Side-chain changes in a minibinder against a DUF1905 protein

The target is a DUF1905 domain-containing protein from Actinomycetes.

Target sequence: MIGIGLAVEFRTGCEGLGSVVVEWAFDGEVIEWRGPAPYFFVAMPEADSAELKEEARSLIYWGQIPVLVIIGGTEFRTALFPRGGRYLVPLKDAVRHAESIGEGDTVAVVLRPAPKGS

Starting minibinder sequence: GPEEERKFMQEVLPHLEELADNPSKMKRVMEDDVKAAVAGIQANILVSYYYLARKEKNQKEIERIEKVIPVLIENFEKYGRKKDAEMLKKALAQ

Structure prediction before any mutation:
């Protein structure tokens, strides 16, 4: 399986070279973690995870990477959790309900490292 | 697989130990809504690991976890994260 992190360059207006924003876009599987209460994650493909880990190495905190995530019409901040060569995107209940997401679904995800609160 | 799941659960413990042992870091984490929510997720995973350690009678890991949980409860309550604190209290009560 080839997971592709989509590195996107943005140029701001006509003033010349703008800032570069590196974002990943992928389809991810929704996984349920059955802890004391169920919790849900979206699994980032392995190749995308490896690429993001290299790009955001300086931002890793406790093995986690702070990110800004967009799923459907919902934008939220969280941190990626490493698991078996993949990063997991936590989905709090509000996000899942807003986007009608359930276990086993495949969802389109766009995310980027976001070390400061956005 | 089963080893992947164990490693996933095990990984949160050293992070939470560091948090429990470092008051300034605890303050920084709990004052940031996103970081505090992530700590709550880590605590949820820790409870799963606690139950696994108890099932396996792994006394060393049980003792490590039991030192961390009370500190987390105190801080989750202090910063208004009652659901996280109650989850941890229930885990200790069993």
């Amino acid at each position: 399986m080839i997971g592709i992190g989509l590195a996107v360059e943005f140029r701001t207006g006509c003033e010349g070279l703008g800032s570069v924003v590196v974002e990943w876009a992928f389809d991810g599987e929704v996984i349920e973690w059955r802890g004391p209460a169920p919790y849900f994650f979206v699994a980032m493909p392995e190749a995308d995870s490896a690429e993001l880990k290299e790009e955001a190495r300086s931002l890793i905190y406790w093995g986690q990477i702070p990110v800004l995530v967009i799923i459907g019409g919902t934008e939220f901040r969280t941190a990626l959790f490493p698991r078996g060569g993949r990063y997991l995107v936590p989905l709090k209940d509000a996000v899942r309900h807003a986007e009608s997401i359930g276990e086993g679904d495949t969802v389109a995800v766009v995310l980027r490292p976001a070390p400061k609160g956005s | 697989g089963p080893e992947e799941e164990r490693k996933f659960m095990q990984e949160v413990l050293p992070h939470l130990e560091e948090l429990a042992d470092n008051p300034s870091k605890m303050k920084r984490v709990m004052e940031d809504d996103v970081k505090a929510a992530v700590a709550g997720i880590q605590a949820n995973i820790l409870v799963s690991y606690y139950y696994l350690a108890r099932k396996e009678k792994n006394q060393k890991e049980i003792e490590r976890i039991e030192k961390v949980i009370p500190v987390l409860i105190e801080n989750f309550e202090k910063y208004g994260r009652k659901k996280d604190a109650e989850m941890l209290k229930k885990a200790l009560a069993q």

Nothing here rests on a binding experiment, as every structure and outcome is a prediction.

The first design makes the change Asn44→Leu in helix 3 of the binder, and it is predicted to be deleterious. Asn44 lies against the target's Pro36 and forms a hydrogen bond to the backbone of its Ala37. Leucine instead meets the target's Trp33, Tyr39 and Phe41. A hydrocarbon side chain cannot form hydrogen bonds, and the new aromatic neighbours apparently do not make up for the loss. The starting design is kept.

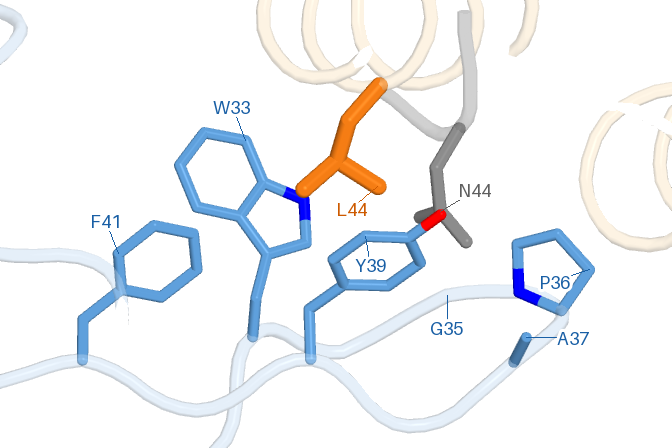
Asn44→Leu near the target's Trp33, Pro36, Ala37, Tyr39 and Phe41, with the old side chain gray, the new one orange and target residues blue. Only one of the repeated predictions is pictured each time, with dashes for its possible hydrogen bonds; only those that persist from model to model count as bonds in the text.

Met9→Lys, in helix 1, is predicted to be severely damaging. Methionine rests on the target's Trp33, whereas the lysine design cannot be placed on the target with confidence. With no reliable new contacts to read, we can only infer that a charged amine is a poor substitute for a nonpolar side chain beside this indole ring. Met9 stays.

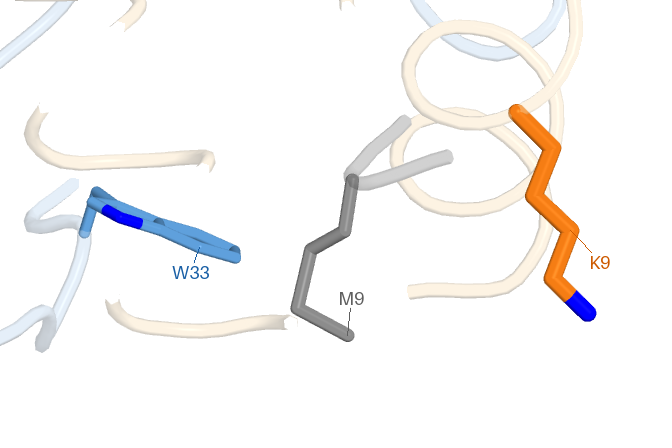
Met9→Lys beside the target's Trp33, with the variant overlaid on the earlier design's pose.

With Phe8→Leu, also in helix 1, the design is inferior to the start by the score. Phenylalanine sits among the target's Trp33, Phe81, Arg83 and Leu88, and leucine keeps these partners except for Phe81. The position probably needs the reach and flat face of a ring to span the patch, so being hydrophobic is not enough.

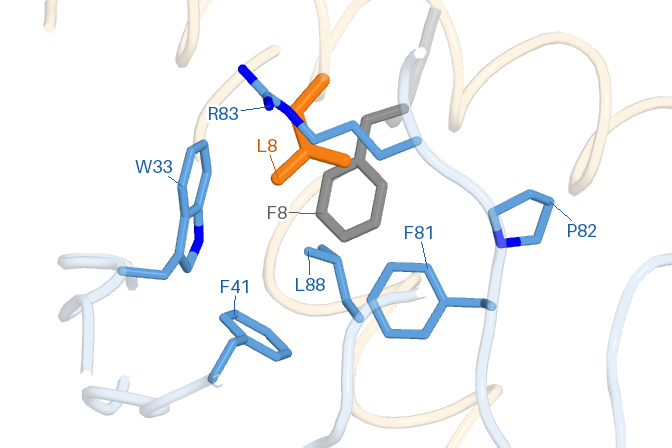
Phe8→Leu among the target's Trp33, Phe81, Arg83 and Leu88.

The change Asn44→Asp is predicted to be strongly deleterious. No trustworthy arrangement of the complex emerges to compare with asparagine's contacts at the target's Pro36 and Ala37. Aspartate has nearly the same shape, but it is negatively charged and lacks the amide's hydrogen bond donor. A need for that donor would account for both the leucine and aspartate results.

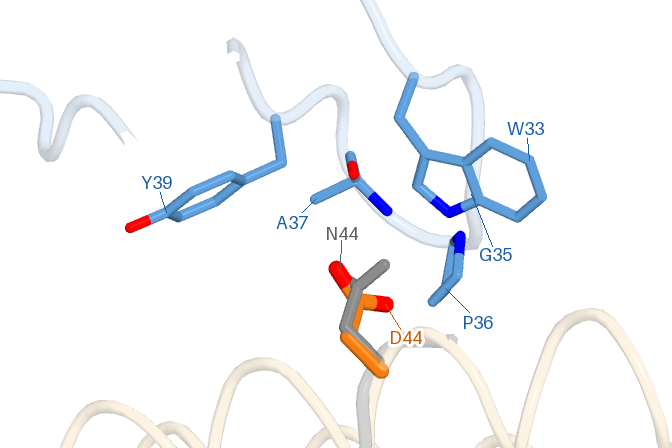
Asn44→Asp overlaid on the earlier design's pose, near the target's Gly35, Pro36, Ala37 and Tyr39.

Next comes Leu19→Trp in helix 1, which is predicted to be damaging. Leucine has no consistent partner on the target in the starting design. Tryptophan reaches the target's Trp62, while the binder's His15 stops packing against that same ring. The larger side chain may simply displace an existing interaction, which shows why a new contact should be weighed against what its neighbours lose.

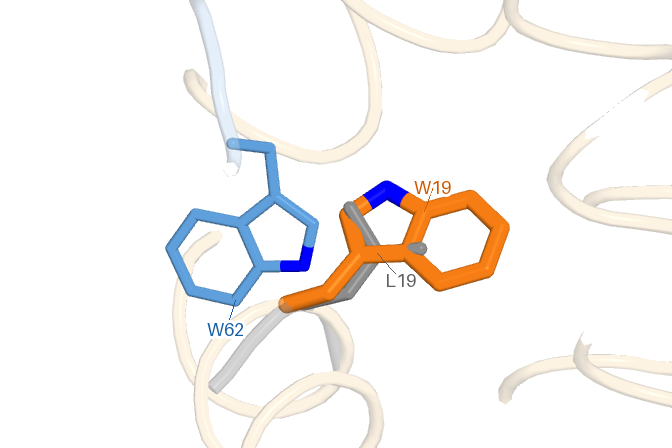
Leu19→Trp beside the target's Trp62, with the old binder overlaid on the new pose.

Ile41→Leu, in helix 3, gives a design that the score places as inferior to the start. Isoleucine touches the target's Tyr39, Phe81 and Pro90, and leucine keeps them all while adding the target's Phe41. These local contacts do not explain the result. Moving the side chain's branch point may subtly alter how the helix sits, and Ile41 is retained.

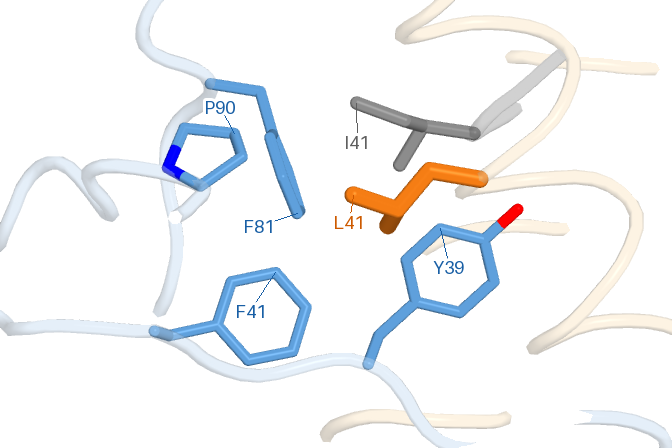
Ile41→Leu among the target's Tyr39, Phe41, Phe81 and Pro90.

Farther along helix 3, Val47→Arg is predicted to be highly damaging. Valine makes a nonpolar contact with the ring of the target's Pro36, but with arginine the binder's placement becomes uncertain. A plausible reading is that this spot suits a compact side chain and has difficulty accommodating a long, charged one. The start is still the best design so far.

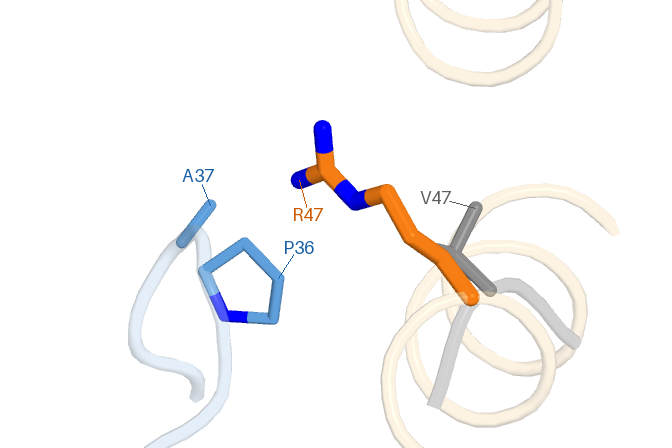
Val47→Arg next to the target's Pro36 and Ala37.

Near the beginning of helix 3, Val34→Asp is predicted to be strongly beneficial. Valine lies against the target's Arg77 and Thr78. Aspartate preserves those contacts and adds salt bridges to the target's Arg77 and Lys92. The gain most likely comes from giving a positively charged patch a negative partner. Contacts also shift elsewhere: the binder's Leu16 and Arg28 now meet the target's Trp62 and Tyr61, respectively, while its Gln42 loses a hydrogen bond to the target's Gln64. This becomes the best design so far, and Asp34 is carried forward.

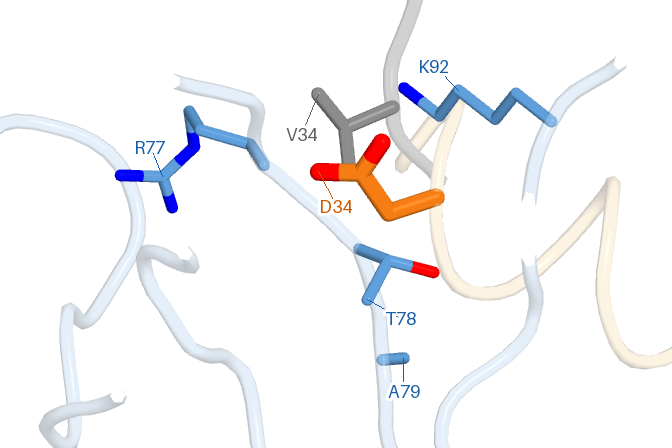
Val34→Asp with the target's Arg77, Thr78, Ala79 and Lys92.

On that background, Ile45→Leu in helix 3 is predicted to be deleterious. Both side chains lean on the target's Trp33, so the contacts offer no explanation. As at binder position 41, two isomers of similar hydrophobicity are not interchangeable in these predictions, perhaps because their shapes fit differently against aromatic rings.

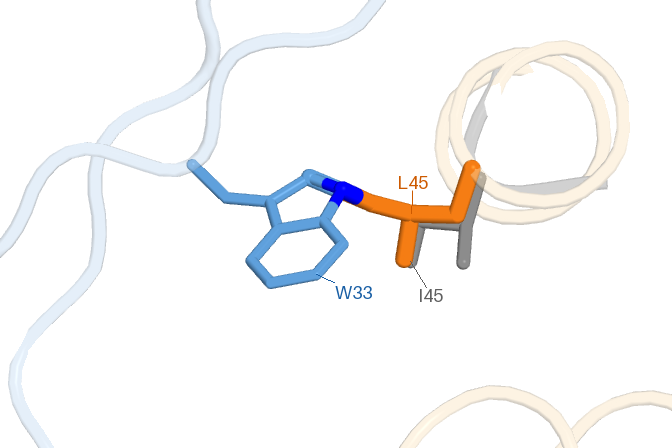
Ile45→Leu beside the target's Trp33.

The design carrying Asp32→Trp, in the loop before helix 3, is inferior by the score to the best design so far. Aspartate only grazes the target's Lys116, and tryptophan finds no lasting partner. The change removes a negative charge near a lysine and probably leaves a large ring exposed. Contacts made by helix 1 also rearrange, so the cause need not be purely local.

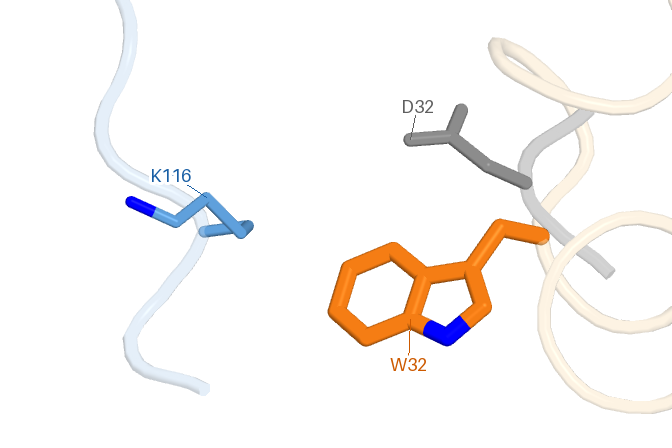
Asp32→Trp near the target's Lys116.

Asp34→Glu is predicted to be neutral. Glutamate still touches the target's Arg77 and Thr78, but its salt bridge goes to the target's Lys116 in place of Arg77 and Lys92. This suggests that a negative charge within the basic patch matters more than the exact pairing. With no clear gain, the best design so far keeps aspartate.

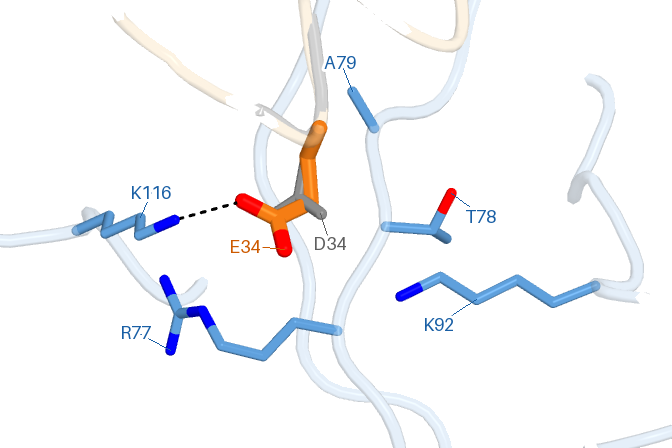
Asp34→Glu with the target's Arg77, Thr78, Lys92 and Lys116.

In the middle of helix 3, Gln42→Ala is predicted to be tolerated, leaving the design about level with the best design so far. Glutamine lies against the target's Trp62, whereas alanine makes no persistent contact. A residue can evidently sit in the modelled interface while contributing little overall, although alanine's preference for helices might offset a small loss. The change is not adopted.

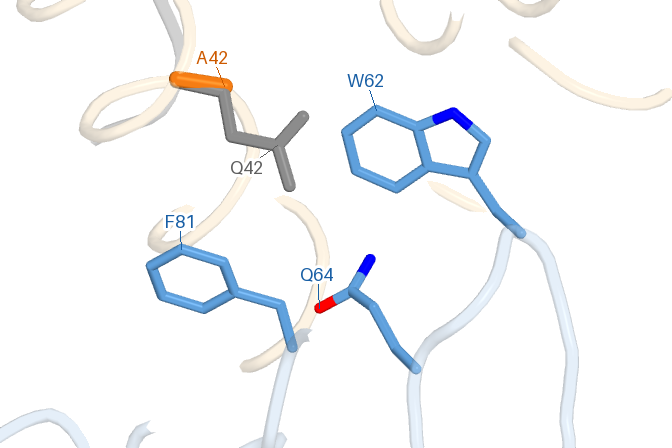
Gln42→Ala near the target's Trp62, Gln64 and Phe81.

By the score, the Val47→Phe design is far inferior. Phenylalanine contacts the target's Pro36 just as valine does, and the binder's Ala91 joins it there, while the binder's Lys25 loses touch with the target's Trp62. These shifts hardly explain so large a drop. Since arginine and phenylalanine differ in chemistry but both exceed valine in size, excess bulk is the simplest shared explanation.

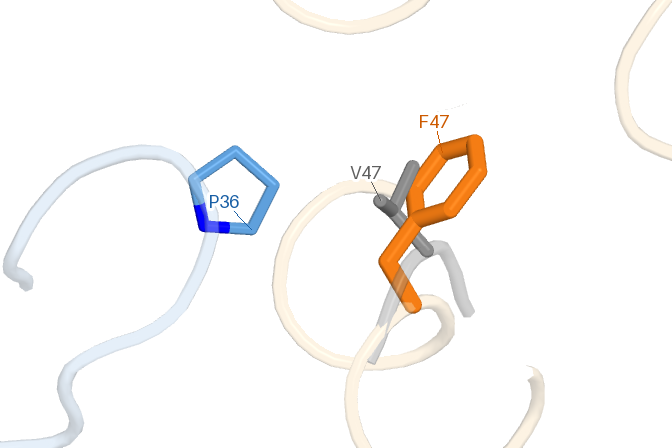
Val47→Phe beside the target's Pro36.

For Glu5→Ala in helix 1, the predicted effect is neutral. Glutamate rests against the target's Trp33, and the shorter alanine only brushes it. That contact appears dispensable, in contrast to the sensitivity of the binder's Met9 beside the same ring. Glu5 remains in the best design so far.

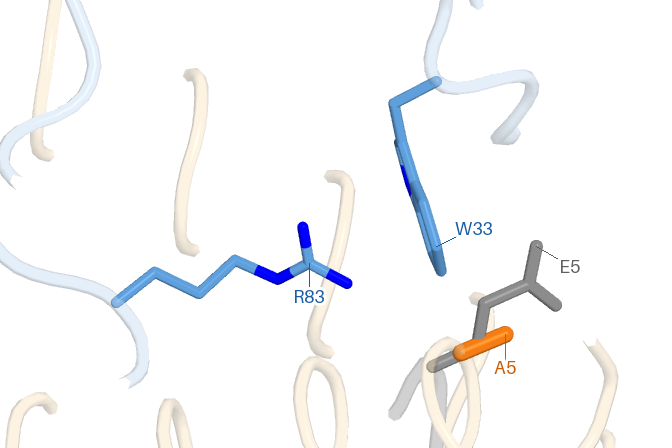
Glu5→Ala near the target's Trp33 and Arg83.

In helix 2, Lys25→Met is predicted to be advantageous. Both residues lie against the target's Tyr61 and Trp62, so the identity of the partners does not explain the gain, but their chemistry may. Methionine offers a similarly flexible chain without a charged end that needs water around it, and its sulfur can interact favorably with aromatic rings. Met25 joins Asp34 in the new best design so far.

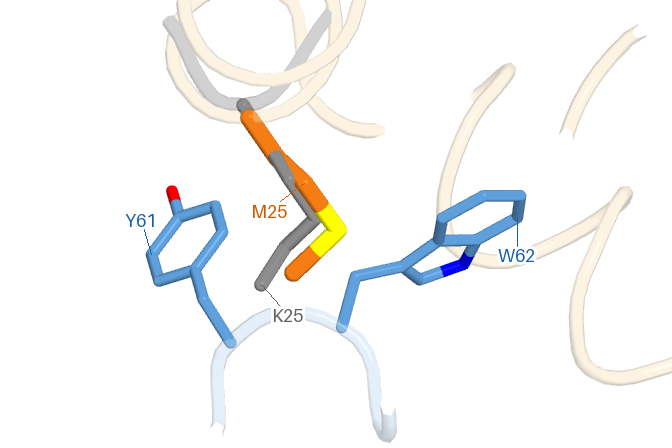
Lys25→Met against the target's Tyr61 and Trp62.

Made on this design, Glu11→Met in helix 1 is predicted to be deleterious. Glutamate has only glancing contact with the target's Arg83 and Gly84. Methionine settles on the target's Phe81 and Pro82, but among other shifts the binder's Phe8 loses its own contact with Phe81. Phe8→Leu gives up the same contact, which supports the inference that this aromatic pairing is worth protecting.

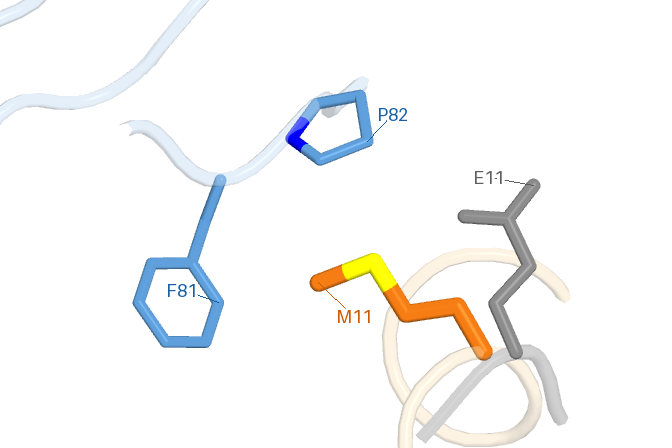
Glu11→Met by the target's Phe81 and Pro82, with the old binder overlaid on the new pose.

Asn44→Phe yields a design inferior by the score to the best design so far. Asparagine here touches the target's Tyr39 and bonds to the backbone of its Ala37. Phenylalanine lies against the target's Pro36, Ala37 and Tyr39 but cannot make the hydrogen bond. Leucine, aspartate and phenylalanine all lack a side-chain donor, which is probably why none matches asparagine.

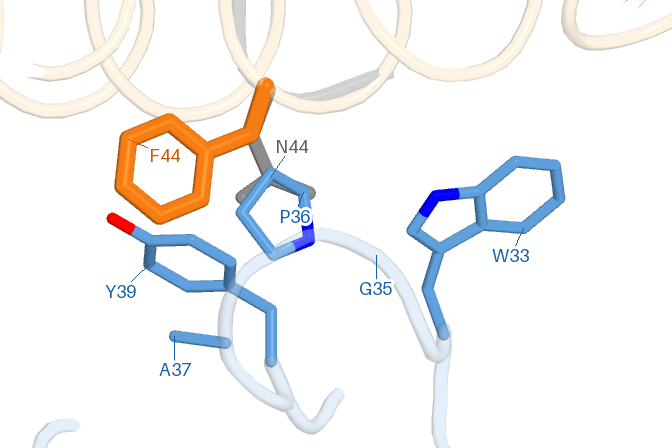
Asn44→Phe near the target's Trp33, Pro36, Ala37 and Tyr39.

The best design overall carries Val34→Asp and Lys25→Met. It is far superior to the start by the score, and its interface is predicted with confidence.

Final sequence: GPEEERKFMQEVLPHLEELADNPSMMKRVMEDDDKAAVAGIQANILVSYYYLARKEKNQKEIERIEKVIPVLIENFEKYGRKKDAEMLKKALAQ

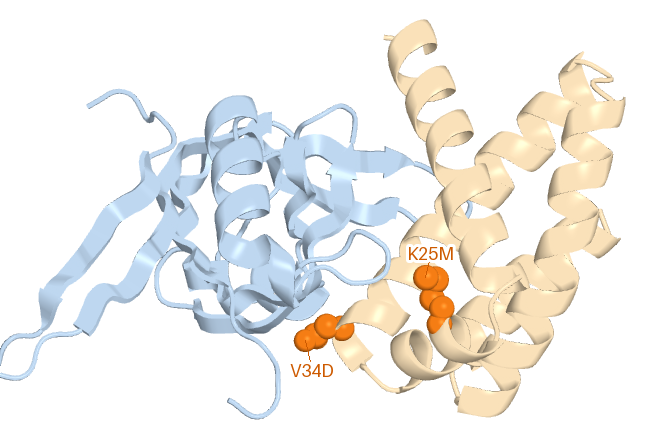
The whole final complex, with the target pale blue, the binder pale orange and the side chains introduced by Val34→Asp and Lys25→Met as orange spheres.

The predictions favor a binder that brings negative charge to the target's basic patch and well-fitted nonpolar side chains to its aromatic surfaces. Binder position 34 calls for an acid, either aspartate or glutamate, facing the target's Arg77, Lys92 and Lys116, and the binder's nearby Asp32 also pairs with Lys116 in the final model. Against the target's Tyr61 and Trp62, methionine is preferred to lysine at binder position 25.

Around the target's Trp33, Tyr39 and Phe81, the favored binder residues are an aromatic Phe8, a nonpolar Met9 and the branched Ile41 and Ile45. At the target's Pro36 and Ala37, the predictions favor the binder's Asn44 for its hydrogen bond to the backbone and its Val47 as a compact nonpolar contact. Binder positions 5 and 42 appear less demanding, since each accepts alanine.

The changes to avoid, on this computed evidence, are lysine at binder position 9, bulky residues at 47, loss of the amide at 44, and leucine at 8, 41 or 45. Adding hydrophobic bulk at binder positions 11, 19 and 32 is also disfavored, even where it creates a new contact with the target.